Minibinder designs against the Methanobrevibacter phage terminase large subunit

Target sequence: MISNNDFLKIPIIRIIRYWDLAATEVLNDDRLKGSDSDYTAGVLLAKDINGNIYIVDSYEFQLKSRNLINEFINTAARDKSDVQYIELDGSTGKNFGLLIIDELTRRGFTTGTGNSRENKVGRARRVSADIQKNGIYLVGKDSAGFTKKWVMEFLEKITAYPNEAIHDDCVVAFTGGYEKIANEKQPKRVDVDKWYFHITL

Starting binder sequence: MIELPKGKLYIRIKLYDPEDPKQVLIYPSEEYENKGLTLEEVREKVKEAMKKAGIKNRAKLFVFNVGFSYEIDVN

Every structure described here, and every gain, loss or tie in binding, is a computed estimate rather than a measurement.

Design 1. Provided K45→R and F62→Y are present, the binder's hold on the target is predicted to tighten. Binder position 45, in the first helix, lies against target L201 with either side chain. Position 62, in the fourth strand, keeps its contacts with target R107 and G108 while adding a hydroxyl, which may suit that polar surface. Binder Y27 picks up target Y196 and I199, and binder Y32 loses its hydrogen bond to the I199 backbone. Neither substitution can be credited alone, and both enter the working design.

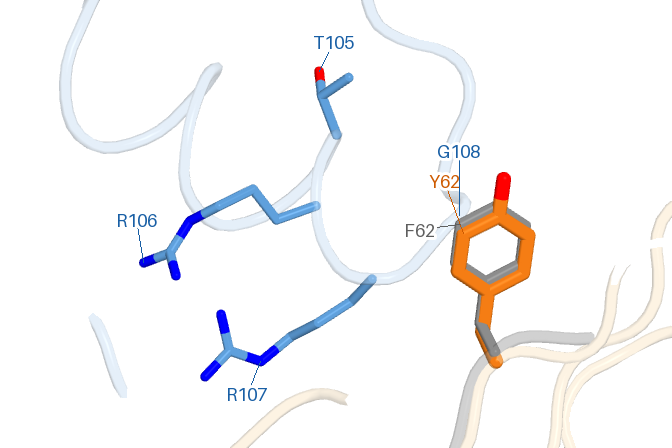
F62→Y beside target T105, R106, R107 and G108, with the old side chain in gray, the new one in orange and target residues in blue. Throughout, dashed lines are the polar contacts of just the one model drawn; the discussion ignores those that don't recur across predictions.

Design 2. With A49→M and Y62→F installed, the binder is expected to prove far inferior to the working design. In the first helix, A49 fits against target F197 and I199, whereas the longer methionine touches only F197. F62 has the same neighbors as the tyrosine. New contacts form elsewhere, but binder I11 loses target L201, L25 loses target W195, and Y27 loses its hydrogen bond to the target F197 backbone. Methionine may crowd the target's hydrophobic C-terminal tail, though the two effects are not separated here. Both substitutions are dropped.

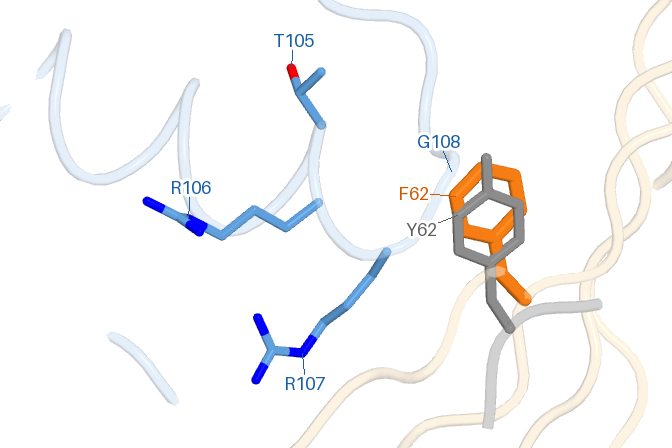
Y62→F beside target T105, R106, R107 and G108.

Design 3. The model estimates that R12→N boosts binding. In the binder's first strand, asparagine still rests on target G108 and F109, but hydrogen bonds to the backbone of R107 instead of G108. Binder I26 also gains a contact with target P187 and backbone hydrogen bonds with K188 and V190, while a few contacts disappear, including binder F64 with target A77. The shorter, neutral side chain may fit better near positively charged R107, and the new strand-like pairing may help too. N12 joins the working design.

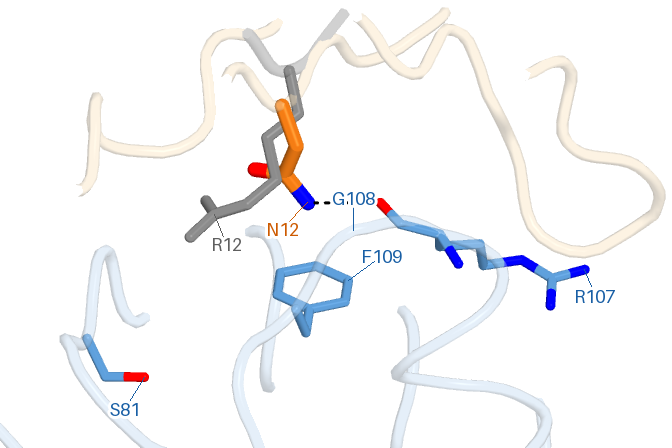
R12→N among target S81, R107, G108 and F109.

Design 4. Next to the working design, the Y62→F variant is predicted to bind worse. Both rings lie on target R107 and G108, so the contacts do not explain the difference. Because this substitution only removes a hydroxyl, it suggests that the tyrosine contributed to the gain in design 1. The milder loss also points to A49→M as an added burden in design 2, although that design lacked N12. Y62 stays.

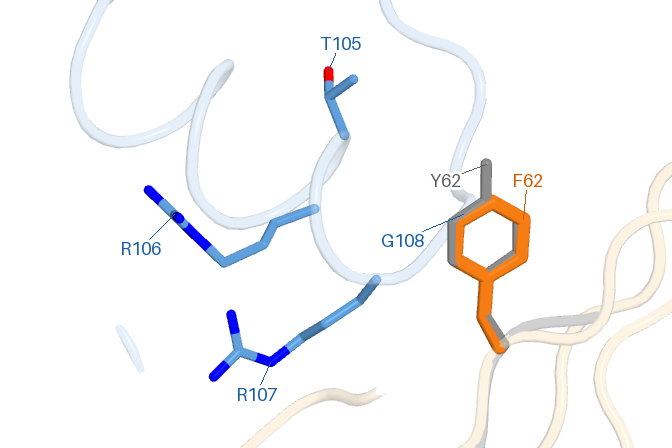
Y62→F with target T105, R106, R107 and G108.

Design 5. My read on K14→R with I26→P, going by the prediction, is probably no real difference in affinity. In the binder's first strand, R14 keeps the lysine's contact with target G108 and adds hydrogen bonds to the G108 backbone and to T110. In the second strand, proline, which has no backbone NH, gives up the pairing of I26 with target K188 and V190 and its contact with P187, and only grazes D82. A gain at one site may cancel a loss at the other. The working design is unchanged.

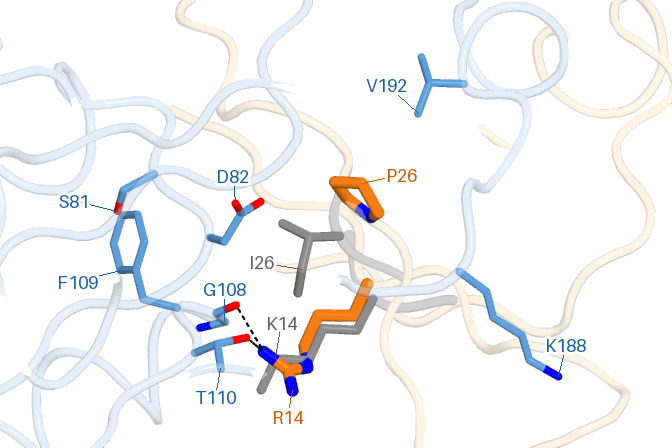
I26→P and K14→R with target S81, D82, G108, F109, T110, K188 and V192.

Design 6. If Y10→M and F64→R are made, the binder is predicted to bind far worse. No reliable pose emerges, so only the old contacts can guide an explanation. Binder Y10, in the first strand, rests on target A77, and F64, in the fourth, sits against target I73, R107 and F109. Arginine would bring a positive charge into that partly hydrophobic patch and close to R107. That is a plausible cause, but the loss of Y10 may contribute. Neither substitution is kept.

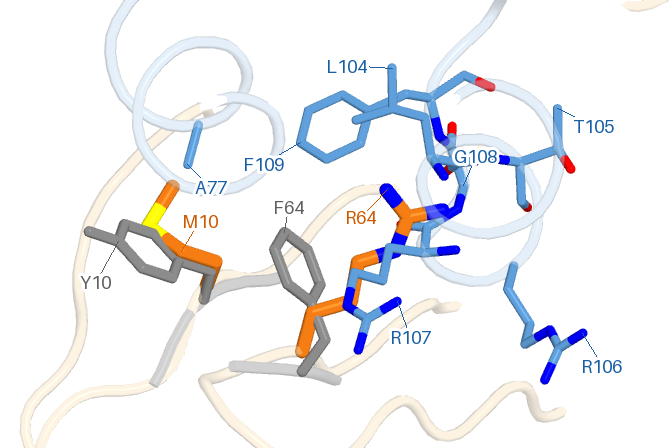
F64→R and Y10→M laid onto the earlier design's pose, near target A77 and L104 through F109.

Design 7. Provided K14→Q and N65→E are present, the binder's hold is expected to loosen greatly. Here too the model cannot place the binder with confidence. In the working design, K14 lies on target G108, and N65, in the fourth strand, hydrogen bonds through its backbone to target R107. Glutamate could in principle keep that bond, so the contacts offer no clear cause. Together the substitutions make this face of the binder more negative, which may matter. Both are discarded.

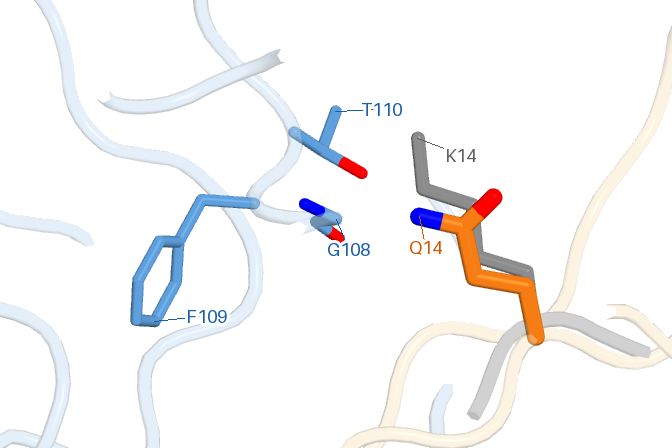
K14→Q laid onto the earlier design's pose, beside target G108, F109 and T110.

Design 8. With I13→W installed, the binder is modelled to be an inferior one. I13, in the first strand, only brushes target F197 and I199, while tryptophan presses against both. The extra contact does not account for a loss. Possibly the large indole strains a space already lined by the binder's first helix. The working design keeps I13.

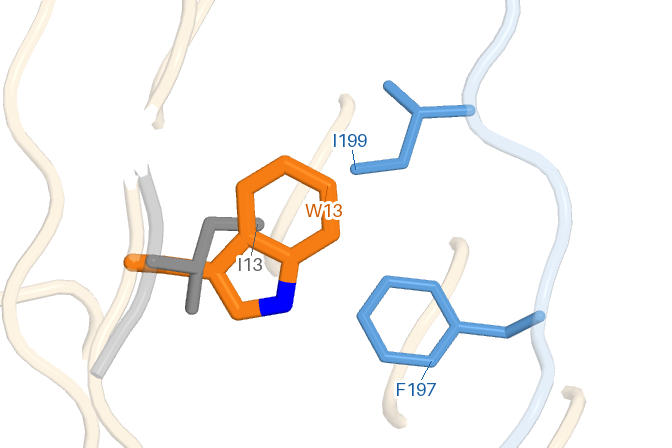
I13→W beside target F197 and I199.

Design 9. The model estimates that F64→L diminishes binding. Leucine still touches target R107 and F109 but no longer reaches I73. Hydrophobic character alone therefore seems insufficient at this binder position, where the broader phenyl ring spans from the target's helix at I73 to its loop at F109. F64 is retained.

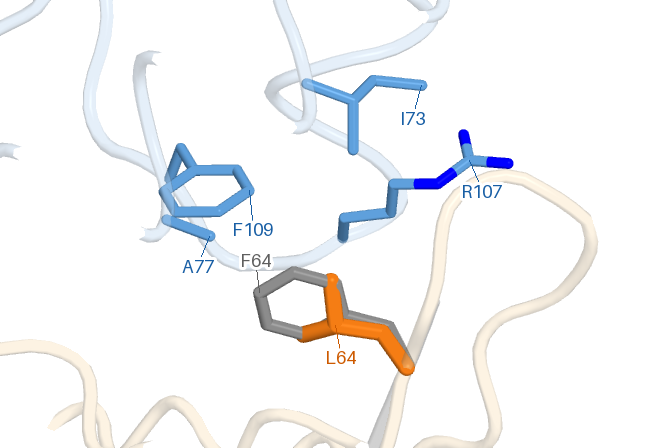
F64→L among target I73, A77, R107 and F109.

Design 10. Next to the working design, the variant with K14→F and E30→D is predicted to bind far worse. It yields no dependable pose. Binder K14 had rested on target G108, while E30, in the third strand, had made only glancing contact with target K80. As in design 7, the positive charge at position 14 is gone, whereas the arginine in design 5 preserved it. That pattern suggests a need for a long, basic side chain, though each case includes a second substitution. Neither change is carried forward.

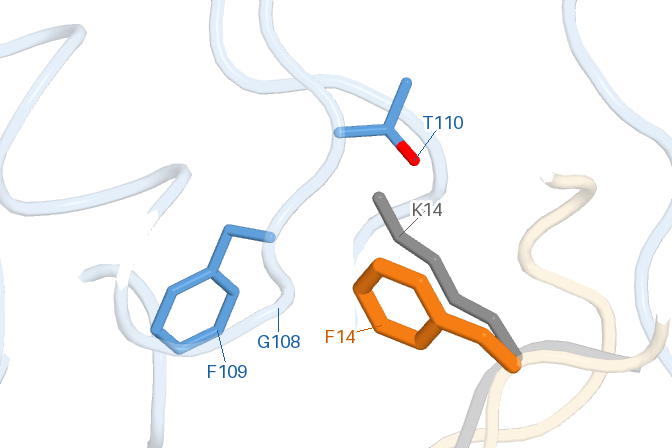
K14→F laid onto the earlier design's pose, beside target G108, F109 and T110.

Design 11. My read of the prediction for L37→Y is a probable loss in affinity. Both side chains on this binder loop touch the target's terminal L201, and binder L15 gains a contact with target W195, so the contacts leave the loss unexplained. Binder I11, Y32, V42 and R45 also surround L201, and a larger ring with a polar tip may fit poorly among them. L37 remains.

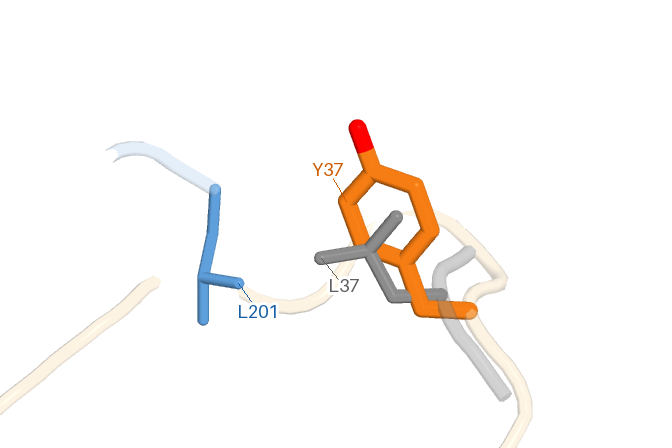
L37→Y beside target L201.

Design 12. If Y10→M and A53→Y are made, the binder is expected to bind worse. M10 only skims target N74 and A77, where the tyrosine sat firmly on A77. Y53, in the first helix, touches target F197 just as alanine does. Added contacts elsewhere, with target W195, Y196 and R106, do not rescue the design, and either substitution could be responsible. Since M10 permits a pose here, F64→R looks the likelier cause of the larger loss in design 6. The working design stands.

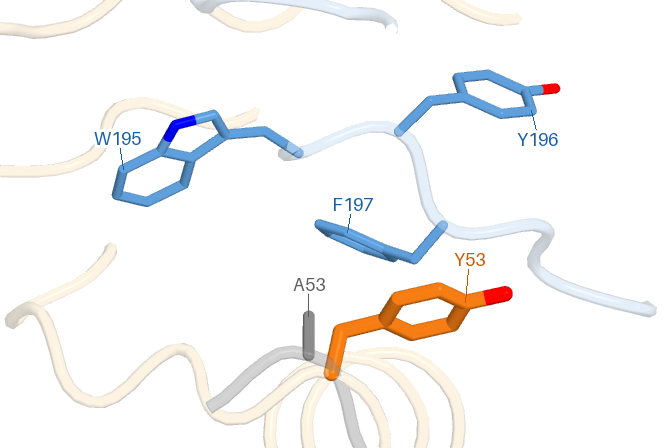
A53→Y beside target W195, Y196 and F197.

Design 13. Provided F64→Y and G67→Y are present, the binder's hold is predicted to loosen. Y64 keeps the phenylalanine's contacts with target I73, R107 and F109, and loop position 67 hardly meets R107 with either residue. Binder N12 loses its contact with target G108. The new hydroxyl at 64 may be unwelcome near hydrophobic side chains, or the loop may need glycine's flexibility, and this design cannot distinguish the two. Both substitutions are left behind.

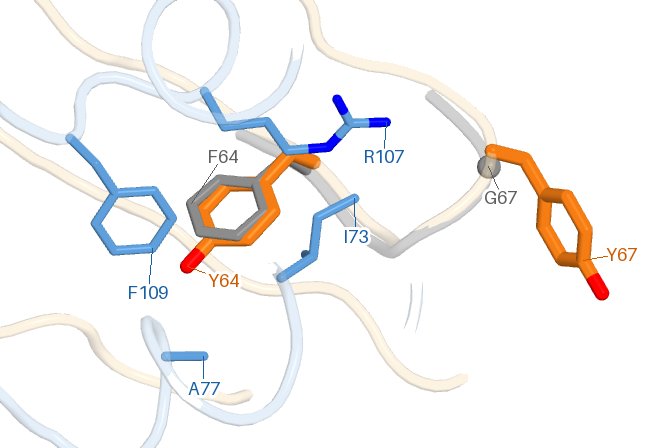
F64→Y and G67→Y with target I73, A77, R107 and F109.

Design 14. With Y27→N and Y32→L installed, the binder is expected to prove inferior. The ring of Y27, in a binder loop, covers target V192, F197 and I199, while asparagine makes only faint contact with W195 and F197. In the third strand, L32 scarcely reaches target L201, which the tyrosine had covered. Binder L25 also loses target W195, and I26 loses P187 and its hydrogen bond with K188. Removing both rings probably leaves the target's tail poorly supported, though their shares are unknown. Both tyrosines stay.

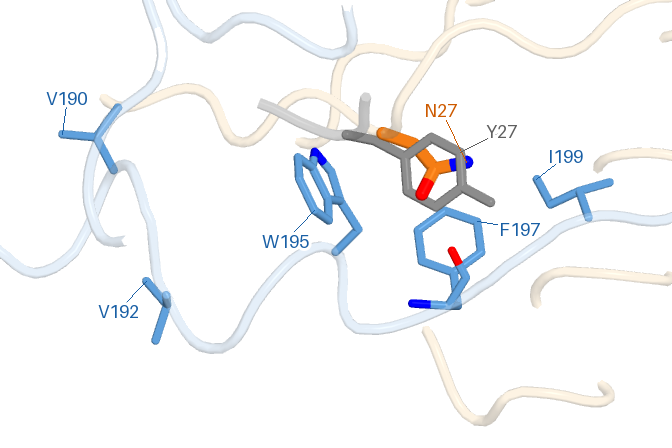
Y27→N near target V190, V192, W195, F197 and I199.

Design 15. The model estimates that N12→E greatly diminishes binding. No trustworthy pose remains. Binder N12 hydrogen bonds to the target R107 backbone, and the original arginine did so to G108. Both can donate hydrogen bonds to backbone carbonyls, which a charged glutamate cannot, so its carboxylate would probably face those oxygens without a partner. The nearby positive charge of R107 does not appear to compensate. N12 is kept.

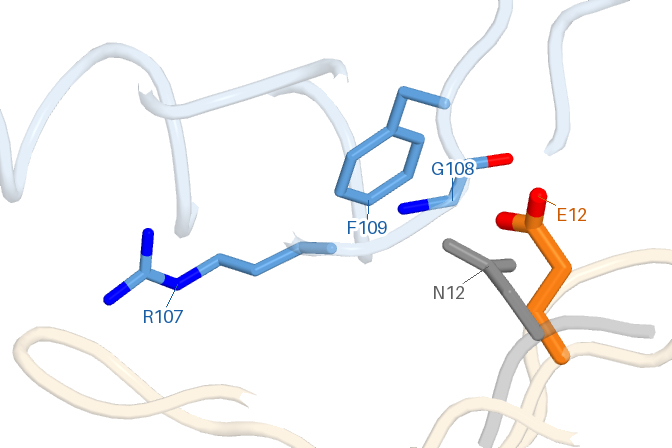
N12→E laid onto the earlier design's pose, beside target R107, G108 and F109.

Design 16. Next to the working design, the S29→H variant is predicted to bind worse. S29, in a binder loop, sits on target A77 and hydrogen bonds through its backbone to K80. Histidine gives up both and meets target I199 instead. Binder Y27 gains target Y196, but I26 loses its hydrogen bond with target K188 and A53 loses target F197. The ring may be too large for the serine's place, shifting the neighboring segment. The substitution is not adopted.

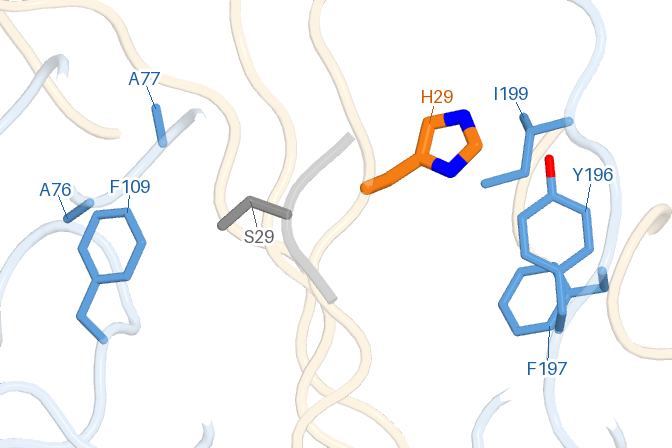
S29→H near target A76, A77, F109, Y196, F197 and I199.

Design 17. My read on S29→Y, from the model, is probably a loss in affinity. Tyrosine lies against target A77 and K80 but lacks the backbone hydrogen bond to K80. Binder I26 also loses target P187 and its pairing with both K188 and V190. As with histidine, a bulky residue here seems to disturb backbone contacts both locally and a few residues away. S29 stays.

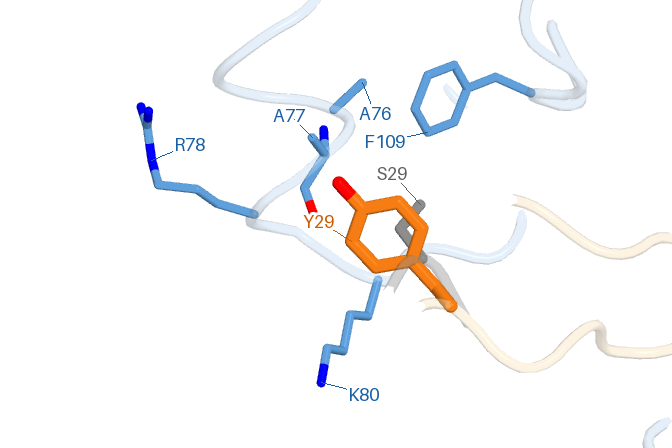
S29→Y near target A76, A77, R78, K80 and F109.

The best design overall is design 3, which carries R12→N, K45→R and F62→Y. It has a confidently modelled interface and is predicted to bind far better than the starting binder.

Final binder sequence: MIELPKGKLYINIKLYDPEDPKQVLIYPSEEYENKGLTLEEVRERVKEAMKKAGIKNRAKLYVFNVGFSYEIDVN

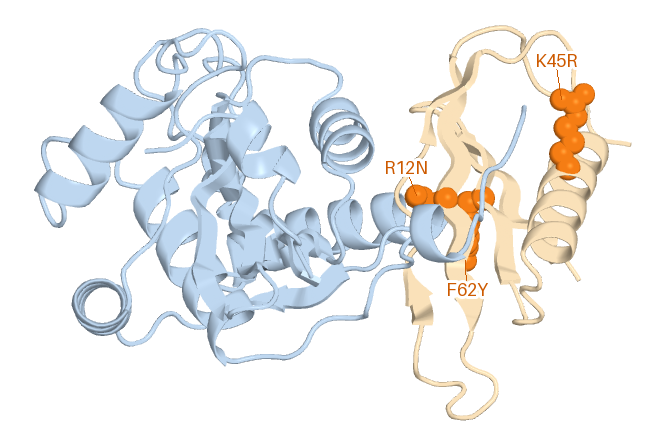
The whole final complex, with the target in pale blue, the binder in pale orange and side chains that differ from the start as orange spheres.

At the target's R107 to F109 segment, the predictions favor a short hydrogen bond donor at binder position 12, tyrosine at 62, and phenylalanine at 64 to reach target I73. Binder N65, V66 and S69 add hydrogen bonds to target R107 and R106. Lysine or arginine looks safest at binder position 14, although that evidence comes only from paired substitutions.

Along the target's hydrophobic tail, from W195 to L201, the predictions favor keeping the binder's existing lining: aromatic rings at 27 and 32, aliphatic side chains at 13 and 37, and probably alanine at 49 and 53. Beside target A77 and K80 they favor a small serine at binder position 29, which appears to preserve the backbone pairing of binder I26 with target K188 and V190. The changes to avoid, on these predictions, are glutamate at binder position 12, a smaller or charged side chain at 64, a ring at 29, and extra bulk against the tail, where every design with a markedly larger side chain fares worse.